The target is a transcriptional regulator from Burkholderiales, or possibly one domain of it. The site is a mostly helical surface with adjoining loops, where hydrophobic and charged side chains lie close together.

Target sequence: MQAPANGPSSGGLPDLYAEPGHLIRRAHQTAVAVFYEVQGRQVTPVQYAILRALFEHPGIDQVTLAGLVDLDTSTAADIAVRLEQKGWIVRERLPRRQRSLFLTEDGRGVLLAMLQRADAMSRQLLQPLEADEQAELMRLLRKFLRWPSQTEAALRDNP

Starting minibinder, 63 residues: SEEMIAQVNTIRDQMNFEVGLPVRWYLKEGKGDEKKLKQAKDIVSDIIYEKVLQMKAVIKKFQ

The two are predicted to dock like this:
């Protein structure tokens, strides 16, 4: 039986593997490594997320894009400038002075090639888990992250 | 503040890990190949750029 209040406080330091933040950090490192192994070294994971968002939601503005990819607005805008310099996206002005973001033909081609490998990427990342465990992990991750985000939910409700 | 420094150091650690991937790939599989060297340099540049932007966003949040 454990000693009550005023008893000695003992025990070692908490196990690092019992800390969710540490596990998440290691899972992130694994996901990044798998991404580059499967997708190659042309596109970063963040650039991929942006290209994917514009593939699924052509014409969104920079604020909406930032919400979809979980970046602050200025960071998303600066990365979009680099993607425009690469020739993969374009920003077009609409009558209301908001700039709309679209994939170019080249950007769509880059993304479509990556989408052909997306299932292999997911399979390699989740390979240590049984199929029912993979489904449960995805469910719990979406719950933990409160997915879909407010931005993603708004786009789904009003396409 | 110490919270700001901790967040910036976390991003730095992520940057070091991520740039190591294309560098090790080039040294292991691309050594002597000018196309692969350029590819590794370009992706490293993109990674560093993105992480610097994230560090700046953290610093701005604490201003």
């Amino acid at each position: 039986m454990q000693a009550p209040a005023n008893g000695p406080s003992s025990g070692g330091l908490p196990d690092l593997y019992a800390e969710p933040g540490h596990l998440i950090r290691r899972a992130h490192q694994t996901a990044v490594a798998v991404f580059y192994e499967v997708q190659g070294r042309q596109v970063t994971p963040v650039q991929y997320a942006i290209l994917r968002a514009l593939f699924e939601h052509p014409g969104i503005d920079q604020v909406t894009l930032a919400g979809l990819v979980d970046l602050d607005t200025s960071t998303a805008a600066d990365i979009a400038v680099r993607l425009e310099q690469k020739g993969w996206i374009v920003r077009e002005r609409l009558p209301r002075r908001q700039r709309s973001l679209f994939l170019t033909e080249d950007g769509r081609g880059v993304l479509l090639a990556m989408l052909q490998r997306a299932d292999a990427m997911s399979r390699q990342l989740l390979q240590p888990l049984e199929a029912d465990e993979q489904a449960e992990l995805m469910r719990l991750l979406r719950k933990f992250l409160r997915w879909p985000s407010q931005t993603e939910a708004a786009l789904r409700d009003n396409p | 503040s110490e919270e700001m420094i901790a967040q910036v150091n976390t991003i730095r650690d992520q940057m070091n890990f991520e740039v190591g991937l294309p560098v090790r790939w080039y040294l292991k599989e691309g050594k002597g190949d000018e196309k692969k060297l350029k590819q590794a340099k370009d992706i490293v540049s993109d990674i560093i750029y993105e992480k610097v932007l994230q560090m700046k966003a953290v610093i701005k949040k604490f201003q």

Binder helix 1 lies against target Q29, V32, A33 and Y36, while helix 2 runs over the target's R41–T44 loop and on to D78, I79, R82 and K86. All structures and binding changes here come from computation, not from measurement. Each variant is compared with the parent sequence, the best design up to that point.

Could you tell me whether Q54->M, in helix 2, improves this binder's predicted affinity for the target?

Prediction: Yes, affinity improves. Binder Q54 has no stable contact with the target, whereas M54 brushes target V46, L71 and T75. The contact is light, but a flexible nonpolar side chain probably suits this largely hydrophobic patch better than an amide does. M54 joins the parent sequence.

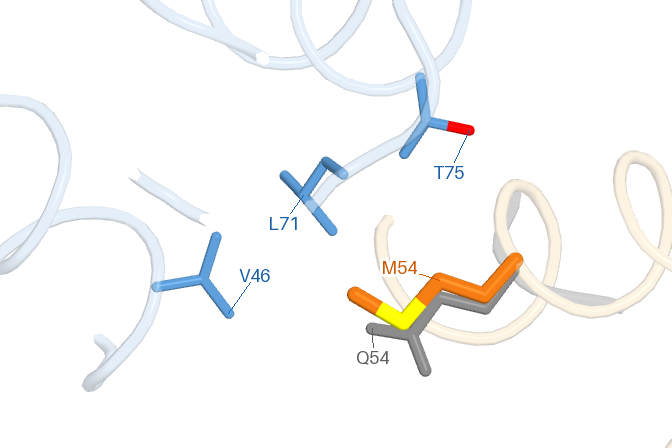
Q54->M beside target V46, L71 and T75, with the old side chain in gray, the new one in orange and target residues in blue. Here and below, any dashes link polar atoms that lie close in one sampled model; the discussion ignores those that don't recur across predictions.

Does Y49->F, in helix 2, make the modelled binder stick better to the target?

Prediction: Yes, it improves binding. Binder Y49 rests against target D78 and R82 and hydrogen-bonds to the D78 backbone. F49 gives up that bond, keeps both neighbours and adds target I79. The extra hydrophobic contact appears to be worth more than the hydroxyl, which must shed water to enter an interface. F49 is carried forward.

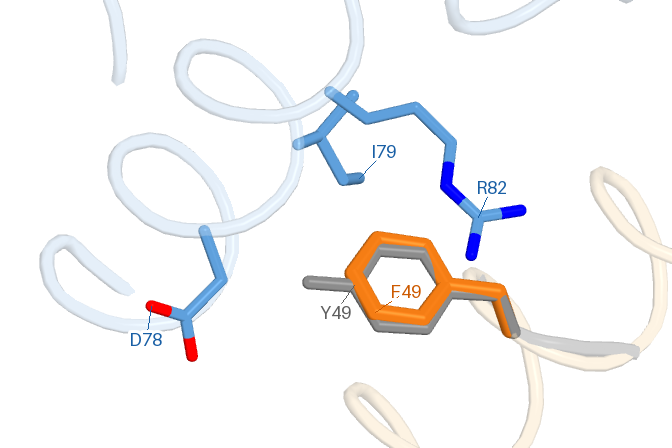
Y49->F with target D78, I79 and R82.

What would you expect if E50->D were applied to helix 2 of the binder?

Prediction: Expect weaker binding, likely. Binder E50 hydrogen-bonds to target T44 and lies against T44, V46 and I79. D50 keeps the charge and the bond but packs only against I79. Although binder M54 settles onto target V46, shortening the side chain by one methylene seems to cost useful packing. The parent sequence keeps E50.

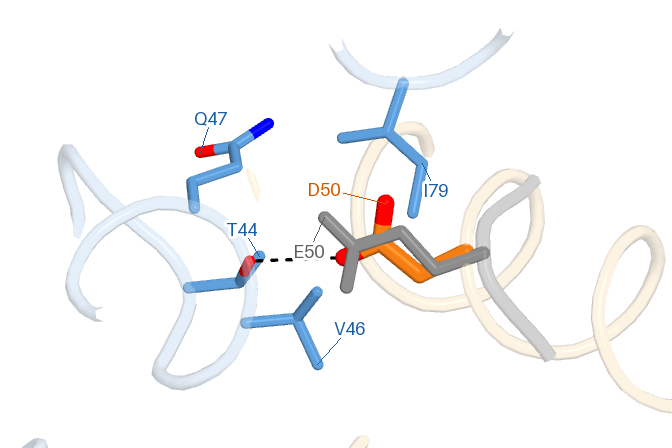
E50->D with target T44, V46, Q47 and I79.

Your budget covers only variants predicted to improve binding. Does F17->L, in helix 1, qualify?

Prediction: It doesn't; binding goes down. Binder F17 covers target Q29 and V32, but L17 reaches only Q29. Binder E18 and L21 also lose their contacts with target Y36, including a hydrogen bond from E18. The ring may help seat this whole stretch of helix, and it stays.

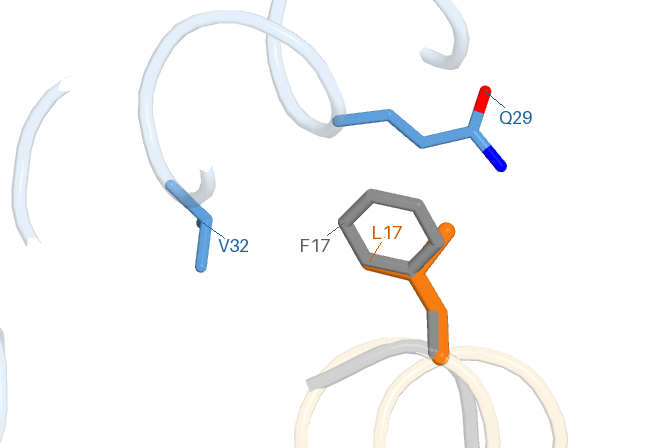
F17->L with target Q29 and V32.

Can you say whether Q39->E, in helix 2, improves the computed affinity?

Prediction: No, affinity is steady. Binder Q39 leans on target R41. An acid might be expected to pair with that arginine, but E39 only grazes it and forms no salt bridge. Elsewhere, binder P22 gains contact with target R41 and binder S45 loses a hydrogen bond to target R82. The mutation is not kept.

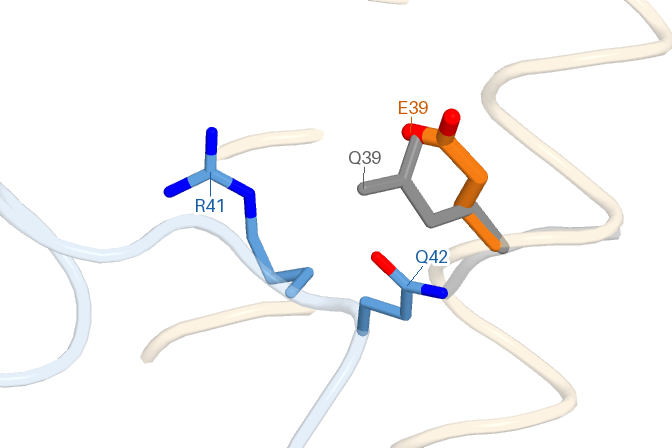
Q39->E with target R41 and Q42.

In your view, does Q39->I make the modelled binder hold the target more tightly?

Prediction: No, binding stays roughly where it was. Binder I39 lies against target R41, as the glutamine does. Amide, acid and branched hydrocarbon all fare alike, which suggests that this position contributes little. Q39 remains.

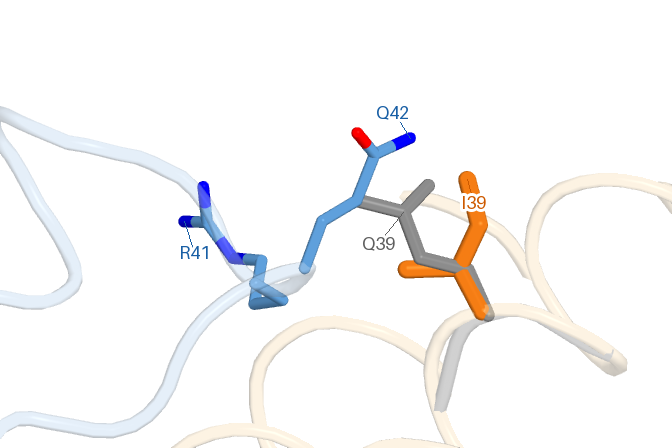
Q39->I with target R41 and Q42.

What would you expect from I43->T, in helix 2?

Prediction: Expect much weaker binding. Binder I43 nestles among target Y36, R41, Q42, V43 and T44. The smaller, polar T43 retains packing only with Y36, and its new hydrogen bond to the R41 backbone apparently cannot replace a close nonpolar fit along the loop. The parent sequence keeps I43.

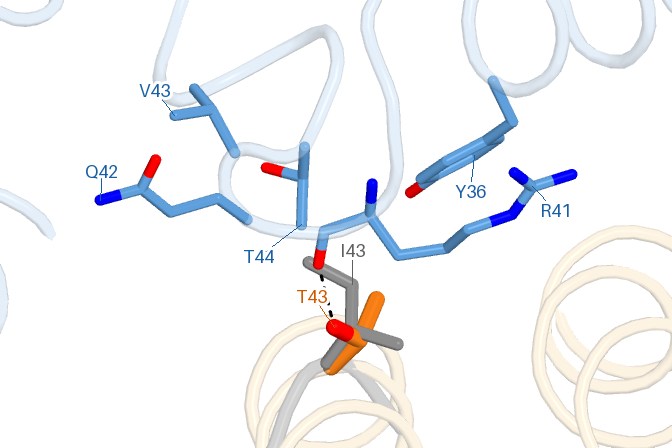
I43->T with target Y36 and the R41–T44 loop.

Only variants with a predicted gain make your shortlist. Does P22->M, in helix 1, qualify?

Prediction: It doesn't; binding is flat. Binder P22 hardly reaches target R41, while M22 lies against both Y36 and R41. However, neighbouring binder L21 loses contact with target V32 and Y36, so the packing gained and lost may cancel. The mutation is set aside.

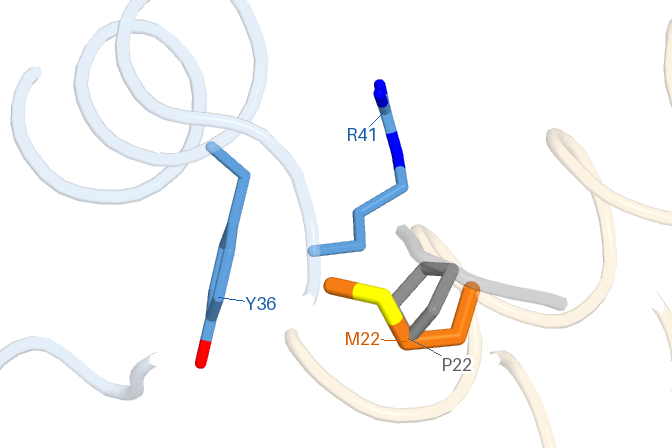
P22->M with target Y36 and R41.

Could you tell me whether I47->F, in helix 2, raises the predicted affinity?

Prediction: No, affinity drops sharply. Binder I47 only skims target Y36 and T44, whereas F47 presses against Y36 and P45. In helix 1, binder F17 loses target V32, and binder E18 trades its packing and hydrogen bond with target Y36 for a bond to H28. The bulky ring probably disturbs the seating of that helix. I47 stays.

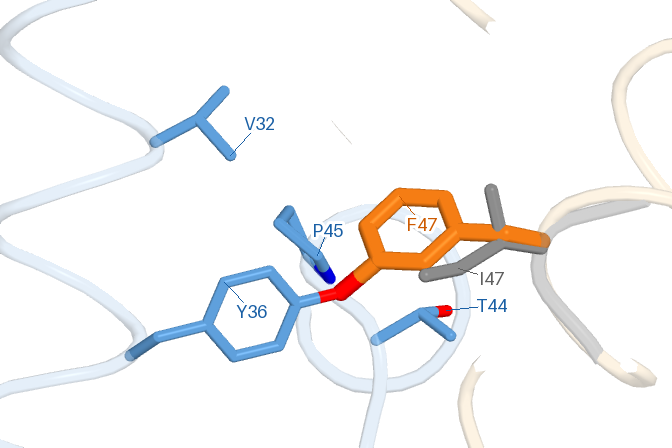
I47->F with target V32, Y36, T44 and P45.

Does L21->A, in helix 1, make the binder stick better in the model?

Prediction: No, it makes binding worse. Binder L21 spans target V32, A33 and Y36, but A21 reaches only Y36. A lone methyl group likely leaves too much of this hydrophobic helix face uncovered. The parent sequence keeps L21.

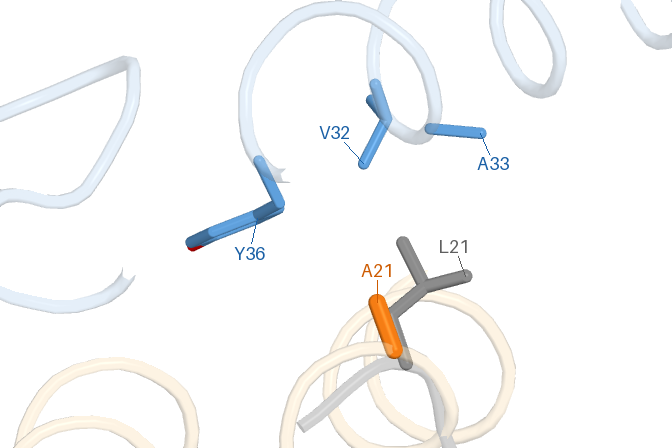
L21->A with target V32, A33 and Y36.

What would you expect if the binder carried E50->I?

Prediction: Expect roughly unchanged binding. Binder I50 cannot make the glutamate's hydrogen bond to target T44, but it preserves the packing with T44, V46 and I79 and adds Q47. Binder S45 loses its bond to target R82. Taken with E50->D, this suggests that filling the space matters more than carrying a negative charge. E50 remains.

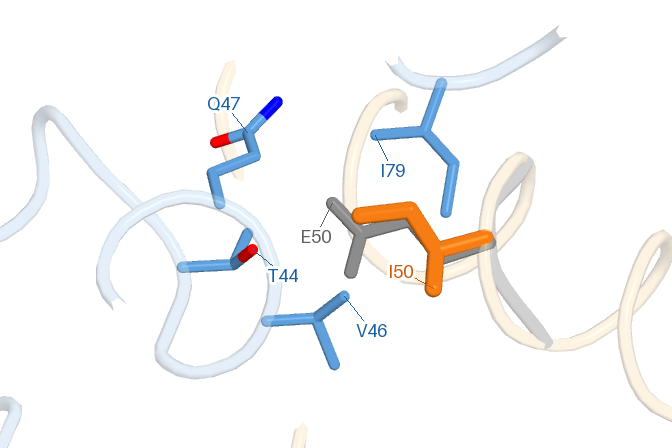
E50->I with target T44, V46, Q47 and I79.

You can afford only variants expected to bind better. Does I43->L qualify?

Prediction: It doesn't; binding goes down. Binder L43 keeps target Y36 and R41 but loses the isoleucine's contacts with Q42, V43 and T44. Binder Q14 and F17 also part from target H28 and V32, respectively, and binder E18 loses its bond to Y36. Leucine matches isoleucine in size and is similarly hydrophobic, so shape appears to matter here. I43 stays.

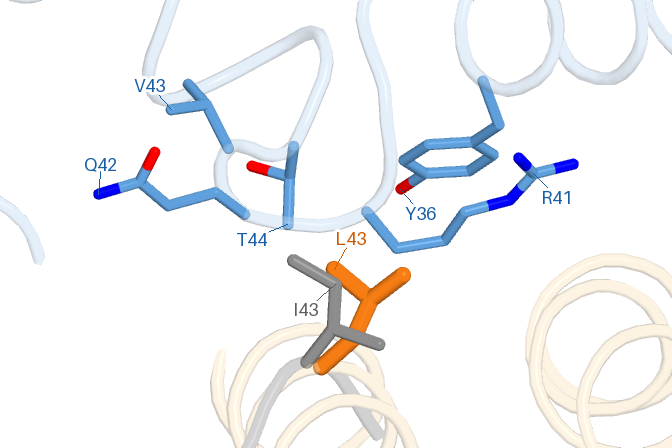
I43->L with target Y36 and the R41–T44 loop.

Can you say whether P22->Q improves the binder's computed affinity?

Prediction: Yes, affinity improves. Where the proline just brushes target R41, binder Q22 hydrogen-bonds to it and rests on target Y36. Binder M54 gains contact with target V46, while binder L21, Q39 and I43 lose target Y36, R41 and Q42, respectively. Methionine also replaces the proline and reaches the same two residues without a gain, so the hydrogen bond is a plausible cause. Q22 enters the parent sequence.

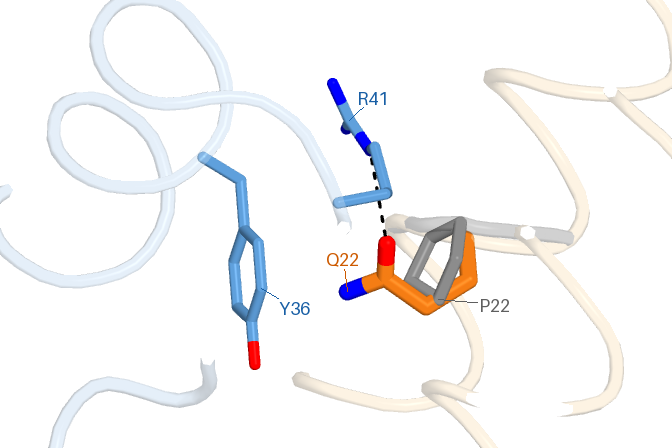
P22->Q with target Y36 and R41.

In your view, does D46->L, in helix 2, make the modelled binder stick better?

Prediction: No, it makes binding worse. Binder D46 forms salt bridges with target R82 and K86 and a hydrogen bond to Q47. L46 exchanges these for packing against target T44, and binder E50 loses its own bond to target Q47. Hydrocarbon seems a poor substitute for an acid beside two positive charges. D46 is retained.

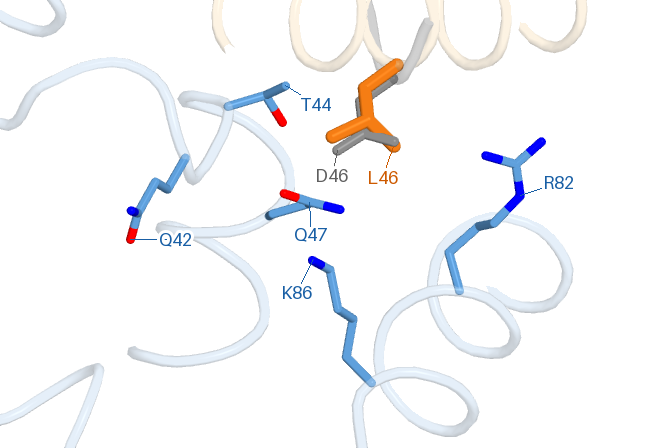
D46->L with target T44, Q47, R82 and K86.

What would you expect from D46->Y at the same position?

Prediction: Expect weaker binding, likely. Binder Y46 lies against target R82 and K86 and hydrogen-bonds to K86, but the salt bridges are gone, as are the bonds from binder positions 46 and 50 to target Q47. Both replacements point to a preference for a compact, negatively charged group. The parent sequence keeps D46.

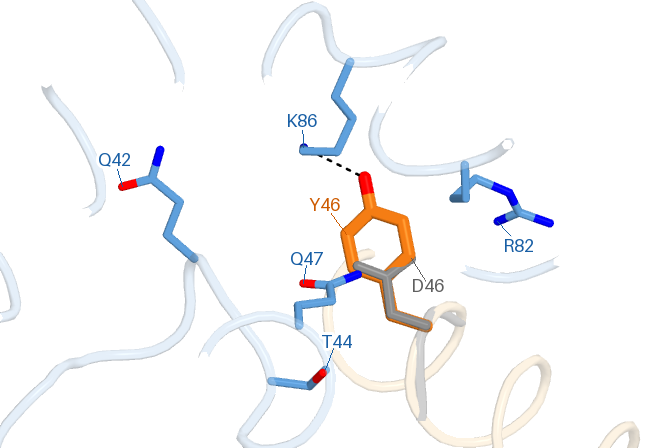
D46->Y with target Q47, R82 and K86.

Your funds stretch only to variants with better predicted binding. Does Q22->Y qualify?

Prediction: It doesn't; binding goes down steeply. Binder Y22 contacts target Y36 and R41 but lacks the glutamine's hydrogen bond to R41. Farther away, binder E50 and M54 lose target V46, and binder A57 loses target D72. Proline and methionine lack that bond too, so the size of the drop may also reflect a rigid ring shifting the binder. Q22 stays.

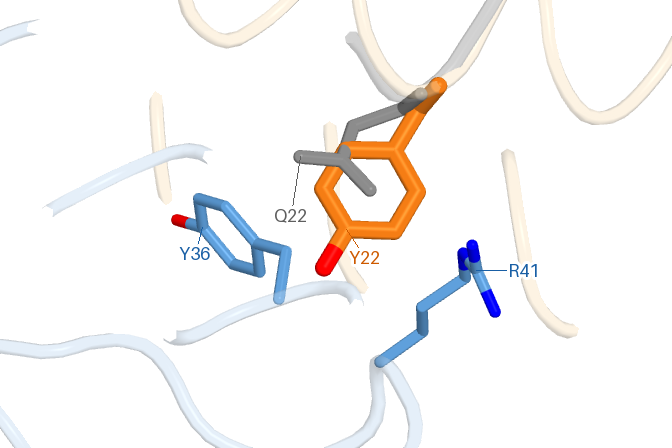
Q22->Y with target Y36 and R41.

Could you tell me whether E50->K improves the predicted affinity?

Prediction: No, affinity drops a long way. Binder K50 still lies against target V46 and I79, but loses the glutamate's packing with T44 and its hydrogen bonds to T44 and Q47. Binder M54 comes away from target V46 and L71, and binder Q14 from target H28, though binder I43 and D46 gain some packing. Since neutral isoleucine is tolerated, the likely problems are the loss of T44 and a positive charge in the region of target R82 and K86. E50 is retained.

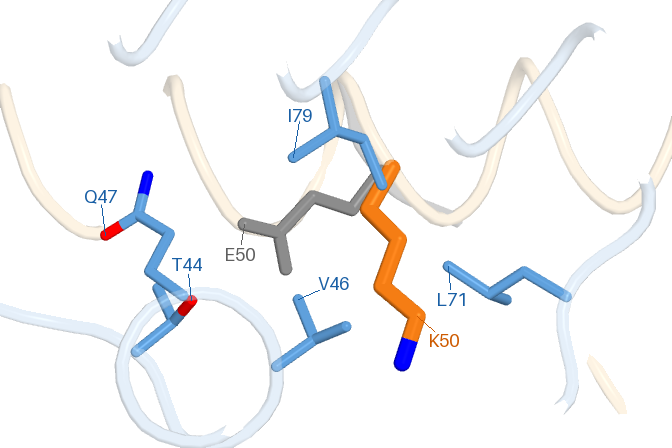
E50->K with target T44, V46, Q47, L71 and I79.

The best design combines Q54->M, Y49->F and P22->Q. It is predicted to bind far better than the starting minibinder, and its interface is modelled with confidence.

Final sequence: SEEMIAQVNTIRDQMNFEVGLQVRWYLKEGKGDEKKLKQAKDIVSDIIFEKVLMMKAVIKKFQ

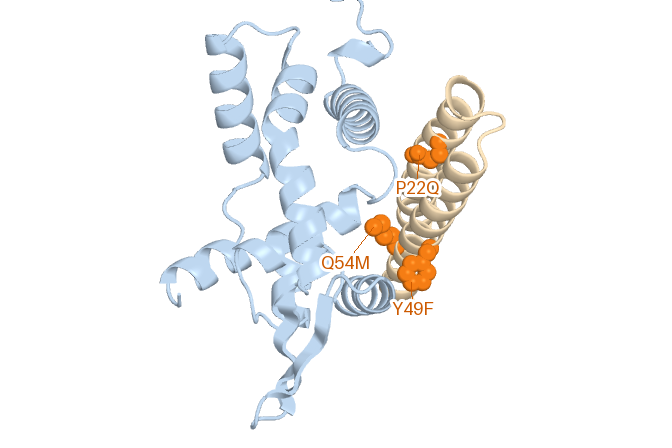
The final complex, with the target in pale blue, the binder in pale orange and the mutated side chains Q22, F49 and M54 as orange spheres.

On binder helix 1, the predictions favor large hydrophobic side chains, F17 and L21, over the target surface around V32. They also favor a flexible polar residue, Q22, that can rest on target Y36 while hydrogen-bonding to R41.

On helix 2, they favor the beta-branched shape of I43 against the target's R41–T44 loop, and the acid D46 facing target R82 and K86. Nonpolar F49 suits target I79, and M54 suits target V46 and L71. Binder position 50 does best with a side chain that packs against target T44, V46 and I79 together, as glutamate and isoleucine both do, while position 39 tolerates each residue tried.

The predictions argue against shrinking binder residues 17, 21 or 50, reshaping 43, removing the charge at 46, placing lysine at 50, or putting a bulky ring at 22 or 47. A side chain that gains contacts of its own can still weaken predicted binding when contacts elsewhere in the interface are lost.